Interviewer: The starting nanobody has this sequence: EVKLVESGGGLVQPGGSLRLSCAASGSISSFLAMGWYRQTPGKQRDLVADILRGGRTYYGDSVKGRFTISRDNTKNTVYLQMNSLKPEDTAVYYCYGLDLSVGIYWGQGTQVTVSS

Its target, S-adenosylmethionine decarboxylase proenzyme from Verrucomicrobiota, has this one: MKTLGYHTLIELCGCDPERLKRVRDVRRWMLEAARLANGTVVRAVFHGFSPWGVSGVVVIAESHLTIHTWPEHGYAAVDVFSCSARLKQAAVREYLRAALGARRVTSLRLRRGPTDDAGPVRVPGPGSPKKPRRGTPRG

The two are predicted to dock like this:
């Protein structure tokens, strides 16, 4: 089955809480992770929460990376979405592990946008004895 | 600007040992981590081991129990003791340092060849 892209969800646990608080630091590390993974940065948006915590997105030519931090739990949620096998997604994980001081890192990779699953148009089930059954399709 | 210089690579038989050194040309006090990645032709660079500023160590699954990383802050040097070497450990080993302000420094690499 071919797919349009891969989405890696990364759990960074037991991080140094101080490294999760400042938007400037988190932004810099996310940009560096993208570059290390062979991503071409297009744009980045980051927001610092009160009293602390950071959420951000790095748009790359191959798609994007995101982060959300919970300093009070020593935890960051990261995702890496790419339409290209050239993006070194494992490099993002290892770089951020070291930069955030994570004690435990787990990840899950998902396939997104299957392209060879173009089957027949699904027909709704018979909800009543009407004739919507031609119905189908379309498309 | 800090330069990282690896040494200690070479040819060794399976089951043998090597000790890699990575000397920094300046202070490593601002480094969040130092360690090694390795790369075989046609594959991505894989983390071998690193040591964080606070002393905590991390090892890739394939080397855990066989390799030991250590650091000498007075010499700005990290060491990788590689025991029980296998043909699968054959690679170019790159020292790296993660600096708080600059980002990543890479060494030029040292070849390790485990031949049987």
């Amino acid at each position: 089955m071919k797919t349009l892209g891969y989405h890696t969800l990364i759990e960074l646990c037991g991080c140094d809480p101080e490294r999760l608080k400042r938007v400037r630091d988190v932004r810099r590390w996310m940009l560096e992770a993208a570059r290390l993974a062979n991503g071409t940065v297009v744009r980045a948006v980051f927001h610092g929460f009160s009293p602390w915590g950071v959420s951000g997105v790095v748009v790359i030519a191959e798609s994007h990376l995101t982060i959300h931090t919970w300093p009070e739990h020593g935890y960051a949620a990261v995702d890496v979405f790419s339409c290209s096998a050239r993006l070194k997604q494992a490099a993002v994980r290892e770089y951020l592990r070291a930069a955030l001081g994570a004690r435990r890192v787990t990840s899950l990779r998902l396939r997104r946008g299957p392209t060879d699953d173009a089957g027949p148009v699904r027909v709704p089930g018979p909800g009543s004895p009407k004739k919507p059954r031609r119905g189908t399709p379309r498309g | 600007e800090v330069k990282l210089v690896e040494s200690g690579g070479g040819l060794v038989q399976p089951g043998g040992s090597l000790r890699l050194s990575c000397a920094a040309s300046g202070s490593i006090s601002s480094f969040l981590a130092m360690g090694w990645y390795r790369q075989t032709p046609g594959k991505q660079r894989d983390l071998v081991a690193d040591i964080l500023r606070g002393g905590r160590t991390y090892y890739g699954d394939s080397v855990k129990g066989r390799f030991t990383i250590s650091r000498d802050n007075t010499k700005n040097t990290v060491y990788l003791q590689m025991n029980s070497l296998k043909p699968e450990d054959t690679a170019v080993y790159y020292c790296y340092g993660l600096d708080l302000s600059v980002g990543i420094y890479w060494g030029q690499g040292t070849q390790v060849t485990v031949s049987s």

With residues numbered straight along each chain, not by an antibody scheme, how does the binder sit?

Designer: Every structure and outcome here is computed rather than measured. The binder lies mainly against the target helix bearing Glu94 through Ala99. Its CDR3 residues Leu98, Leu100 and Ile104 cover a largely nonpolar patch formed by target Trp29, Leu36, Tyr95, Ala98 and Ala99. In CDR2, Asp50 makes a salt bridge with target Arg97, while framework Leu47 rests on target Glu94.

Interviewer: The first step swaps binder Ser101 to Arg, in CDR3, where the serine grazes target Arg28. What happens?

Designer: The swap is predicted to destabilize the complex. The binder loses its well-defined placement, possibly because two positive charges come close in this pose.

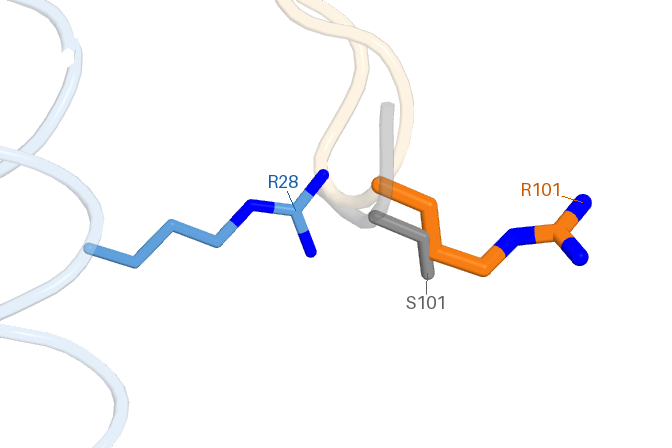
Binder Ser101 to Arg near target Arg28, with the old side chain gray, the new one orange and target residues blue. Dashes in these pictures mark polar contacts in a single prediction; the text follows the consensus of the predictions, so the two can differ.

Interviewer: What about binder Tyr58 to Trp, Leu98 to Gln and Leu100 to Asn? Tyr58 lies against target Arg97, Leu98 covers target Tyr95, Ala98 and Ala99, and Leu100 touches target Trp29 while its backbone hydrogen-bonds to target Arg28.

Designer: Together they are predicted to be very harmful, leaving no reliable arrangement. Polar amides may suit the greasy patch poorly, though the tryptophan could also contribute.

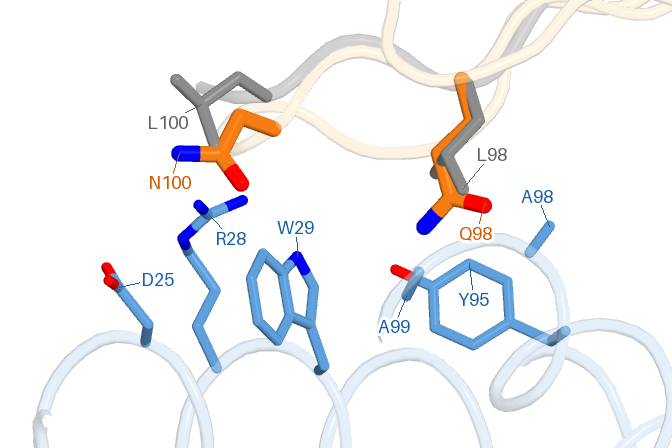
Binder Leu98 to Gln and Leu100 to Asn, overlaid on the earlier pose, with target Arg28, Trp29, Tyr95, Ala98 and Ala99.

Interviewer: Next come binder Leu52 to Phe, Leu100 to Trp and Gly103 to Arg. Leu52 rests on target Ala98, Leu100 on target Trp29, and Gly103 has no lasting partner.

Designer: This set is predicted to be harmful. The docking becomes uncertain. All three add bulk, so crowding is plausible, as is lost flexibility in CDR3.

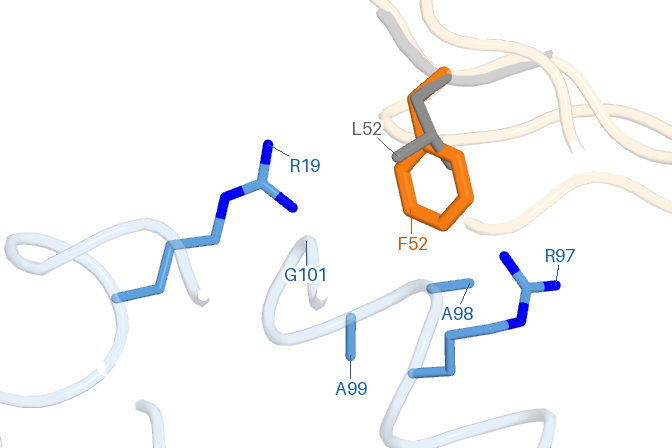
Binder Leu52 to Phe, overlaid on the earlier pose, with target Arg19, Arg97, Ala98, Ala99 and Gly101.

Interviewer: And binder Tyr58 to Phe, Tyr96 to Ser and Ile104 to Phe? Tyr58 meets target Arg97, Tyr96 brushes target Ala98, and Ile104 contacts target Leu36 and Tyr95.

Designer: They are predicted to destabilize the complex severely, and no dependable pose emerges. Losing the ring at 96 might remove support for CDR3, but the swaps cannot be judged separately.

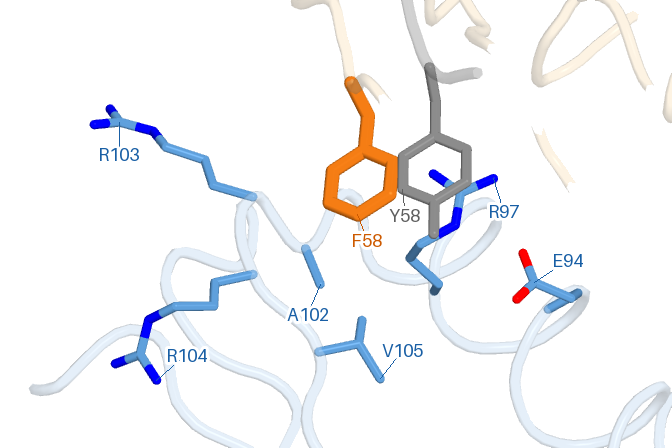
Binder Tyr58 to Phe, with target Glu94, Arg97, Arg103 and Val105.

Interviewer: Binder Ala33, in CDR1, only just reaches target Ala98. How does Ala33 to Ser fare alone?

Designer: It is predicted to be very harmful. The binder no longer settles clearly, and such a light original contact doesn't explain so large an effect.

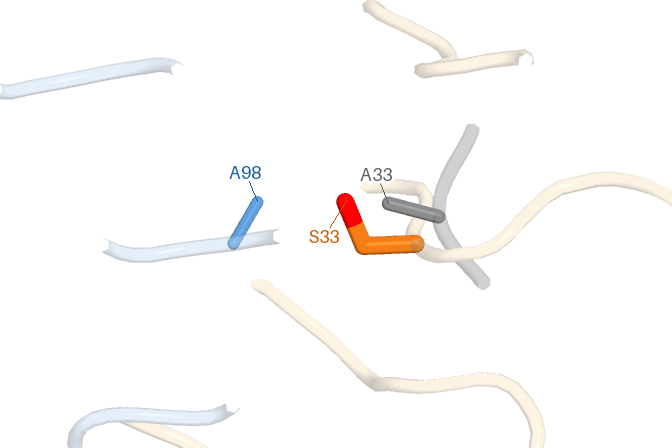
Binder Ala33 to Ser beside target Ala98.

Interviewer: Take binder Asp50 to Tyr, Leu52 to Ile and Leu100 to Lys. The old residues supply the salt bridge to target Arg97 and contacts with target Ala98, Arg28 and Trp29.

Designer: The combination is predicted to destabilize the complex greatly. Its geometry is unresolved, but tyrosine cannot replace the negative charge, and lysine probably fits badly near a target arginine.

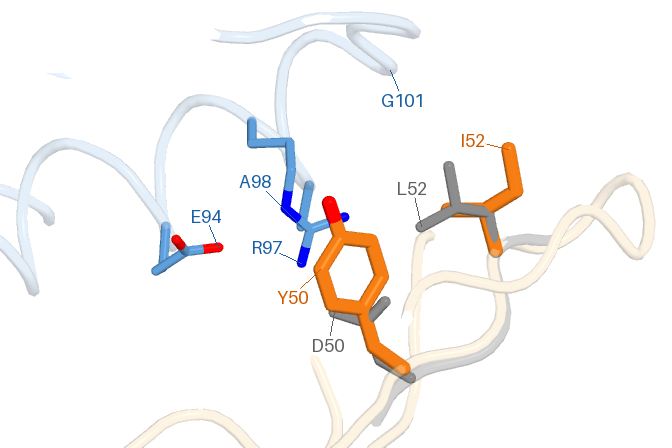
Binder Asp50 to Tyr and Leu52 to Ile, overlaid on the earlier pose, with target Glu94, Arg97, Ala98 and Gly101.

Interviewer: What of binder Leu98 to Val, Leu100 to Met and Gly103 to Pro? The leucines cover the patch around target Tyr95 and Trp29, and the glycine makes no regular contact.

Designer: These are predicted to be very harmful, with no trustworthy placement. Valine may fall short of the patch, or proline may distort the loop. Staying nonpolar seems insufficient.

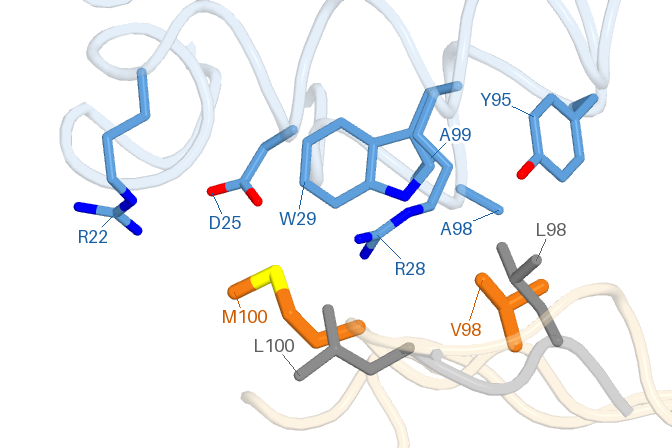
Binder Leu100 to Met and Leu98 to Val, with target Arg28, Trp29, Tyr95, Ala98 and Ala99.

Interviewer: Another step combines binder Leu52 to Phe, Arg56 to Tyr and Leu100 to Phe. The leucines touch target Ala98 and Trp29. Arg56 hydrogen-bonds to the backbone of target Gly101 and lies against the like-charged target Arg103.

Designer: The trio is predicted to destabilize the complex sharply. No clear binding mode remains. Three new rings may be too much for this fit, without each being unsuitable.

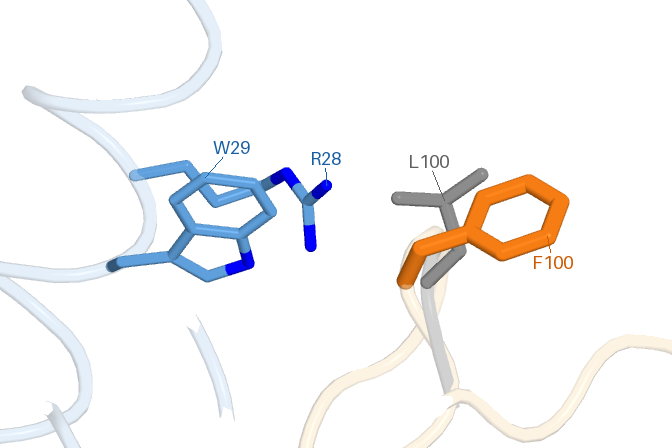
Binder Leu100 to Phe, overlaid on the earlier pose, with target Arg28 and Trp29.

Interviewer: How about binder Asp50 to Val, Leu52 to Pro and Val102 to Ile? Asp50 pairs with target Arg97, Leu52 meets target Ala98, and Val102 skims target Arg28.

Designer: They are predicted to be very harmful, so the starting design remains the running best. The pose is again unreliable. Valine removes the charge pairing, and proline could bend CDR2.

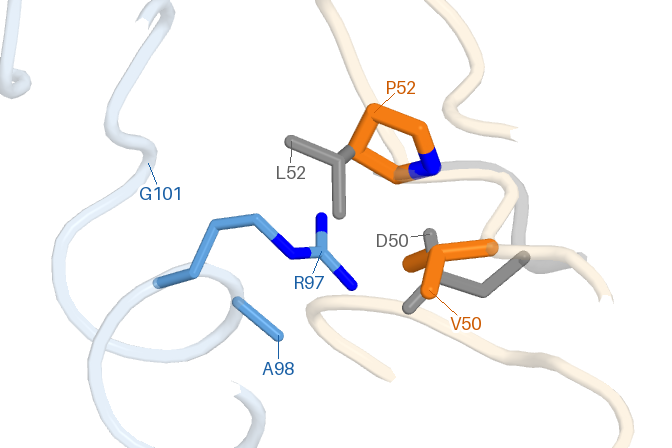
Binder Leu52 to Pro and Asp50 to Val, overlaid on the earlier pose, with target Arg97, Ala98 and Gly101.

Interviewer: Now binder Leu32 to Ala, Arg53 to Ser and Arg56 to Asn. Leu32 contacts target Arg19, Trp29 and Ala99, Arg53 has no stable partner, and Arg56 sits by target Gly101 and Arg103.

Designer: This step is predicted to stabilize the complex greatly and becomes the running best. The binder shifts. Ala32 only grazes target Arg19 and Ala98, Ser53 hydrogen-bonds to target Arg19, and Asn56 rests on target Arg103 without the bond to Gly101.

Elsewhere, binder Tyr37 gains a hydrogen bond to target Glu94, and binder Leu52 reaches target Gly101. Binder Leu100 gains target Ala99 but loses its backbone bond to Arg28. Removing two positive charges probably eases repulsion from this arginine-rich surface, and alanine may make room, though no swap is tested alone.

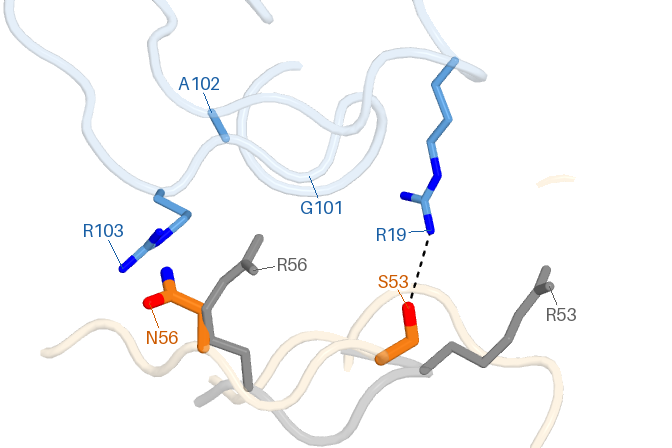
Binder Arg56 to Asn and Arg53 to Ser, with target Arg19, Gly101, Ala102 and Arg103.

Interviewer: On that design, binder Ser101 has no persistent target contact. What does Ser101 to Arg do here?

Designer: This time it is predicted to be helpful, and it joins the running best. The arginine finds no steady partner either, so contacts don't explain the gain. The shifted pose may spare it the earlier repulsion from target Arg28.

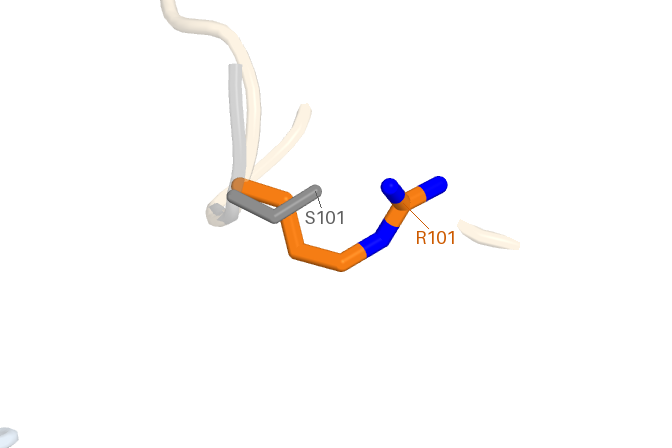
Binder Ser101 to Arg, with no target residue close enough to draw.

Interviewer: And binder Phe31 to Leu, at a CDR1 position that doesn't consistently touch the target?

Designer: That is predicted to be harmless, leaving things about level, and is not kept. Leucine makes no lasting contact either, which probably explains the indifference.

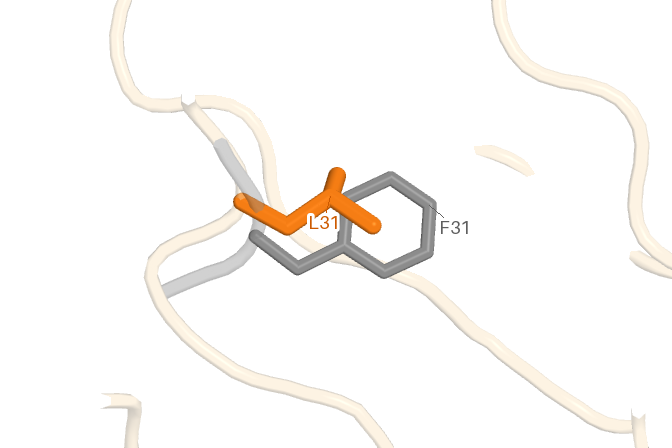
Binder Phe31 to Leu, with no target residue near enough to show.

Interviewer: Consider binder Ala32 to Leu, Leu52 to Asp and Tyr58 to Arg. Ala32 brushes target Arg19 and Ala98, Leu52 lies on target Ala98 and Gly101, and Tyr58 on target Arg97 and Val105.

Designer: The group is predicted to be very harmful, and the placement turns uncertain. Aspartate likely suits that small nonpolar surface poorly, while arginine puts positive charge beside target Arg97.

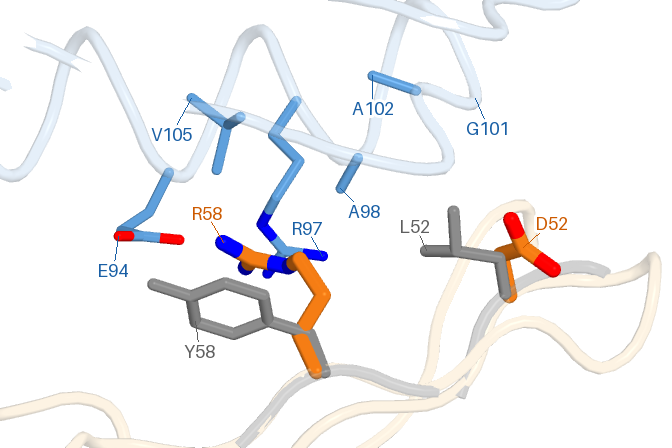
Binder Tyr58 to Arg and Leu52 to Asp, overlaid on the earlier pose, with target Arg97, Ala98, Gly101 and Val105.

Interviewer: What about binder Asp50 to Glu, Tyr58 to Gln and Leu98 to Trp? Asp50 and Tyr58 both engage target Arg97, and Leu98 covers target Tyr95, Ala98 and Ala99.

Designer: They are predicted to destabilize the complex heavily, yielding no convincing pose. Glutamate keeps the charge but changes its reach, and tryptophan may be too large against the helix.

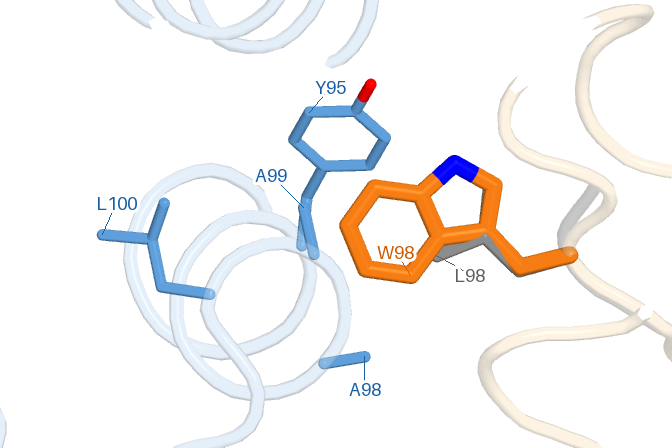
Binder Leu98 to Trp, overlaid on the earlier pose, with target Tyr95, Ala98, Ala99 and Leu100.

Interviewer: Then binder Ala32 to Trp, Leu52 to Tyr and Tyr58 to Ala? The old side chains respectively graze target Arg19, rest on target Ala98 and Gly101, and touch target Arg97 and Val105.

Designer: These swaps are predicted to be very harmful. The binder has no settled position, perhaps because two large rings hold it away from the end of the helix.

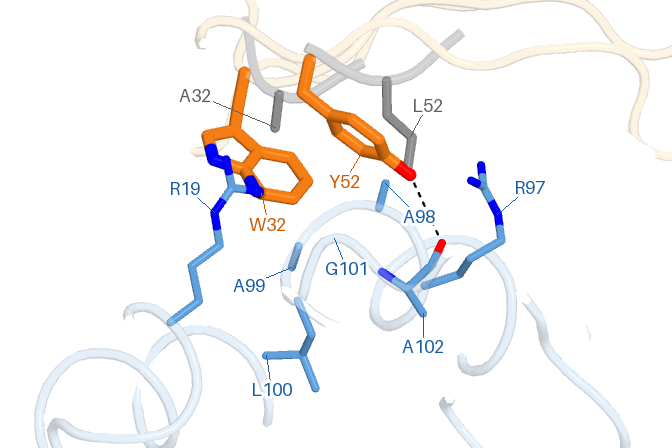
Binder Leu52 to Tyr and Ala32 to Trp, with target Arg19, Arg97, Ala98, Ala99 and Gly101.

Interviewer: What happens with binder Ala33 to Asn, Tyr58 to Pro and Leu100 to Phe? Ala33 skims target Ala98, Tyr58 contacts target Arg97 and Val105, and Leu100 lies on target Arg19, Trp29 and Ala99.

Designer: The three are predicted to stabilize the complex, and all are kept. The pose moves again. Asn33 hydrogen-bonds to target Arg19 and the backbone of target Ala98, and Pro58 rests on target Arg103. Phe100 keeps the leucine's partners and adds a backbone hydrogen bond to target Tyr95.

Binder Ala32 gains a backbone bond to target Arg19, while binder Tyr37 and Leu47 now engage target Arg97. Binder Gln44, Leu47 and Leu52 lose their contacts with target Lys88, Glu94 and Ala98, respectively. Asparagine may bridge partners that serine was too short to reach, and the ring may suit Trp29 in this pose, but the credit cannot be divided.

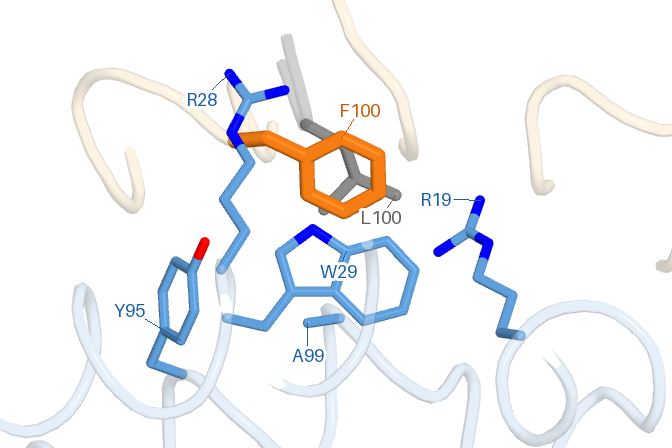
Binder Leu100 to Phe, with target Arg19, Arg28, Trp29, Tyr95 and Ala99.

Interviewer: Which design comes out best overall?

Designer: That one, which is predicted to be far more stable in complex than the start and has a confidently modelled interface. It carries binder Ala32, Asn33, Ser53, Asn56, Pro58, Phe100 and Arg101: EVKLVESGGGLVQPGGSLRLSCAASGSISSFANMGWYRQTPGKQRDLVADILSGGNTPYGDSVKGRFTISRDNTKNTVYLQMNSLKPEDTAVYYCYGLDFRVGIYWGQGTQVTVSS

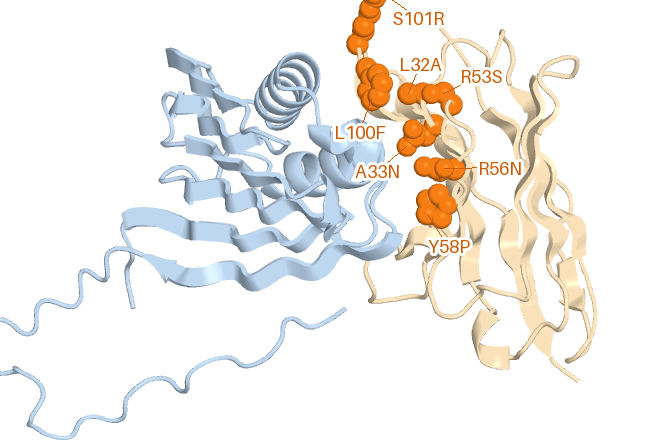
The whole final complex, with the target pale blue, the binder pale orange and side chains that differ from the start as orange spheres.

Interviewer: So what does this target want from a binder?

Designer: The predictions favor acidic or neutral polar partners for its arginines. Target Arg97 takes a salt bridge from binder Asp50 and hydrogen bonds from binder Tyr37 and Tyr96. Target Arg103 pairs with binder Asp61, and target Arg19 bonds to binder Asn33 and the backbone of a small Ala32. Nearby, binder Asn56 hydrogen-bonds to target Asp16.

They also favor closely fitted nonpolar side chains: binder Leu98 and Phe100 over target Trp29, Tyr95, Ala98 and Ala99, and binder Leu52 by target Gly101. Binder Ile104 and Trp106 rest against target Glu94.

The predictions argue against positive charge facing the target's arginines, bulk at binder 32 or 52, polar side chains on the greasy patch, and replacing binder Asp50 or Leu98. Most of that evidence comes from combined swaps, and as binder Arg101 shows, a residue's predicted value can reverse once the rest of the design changes.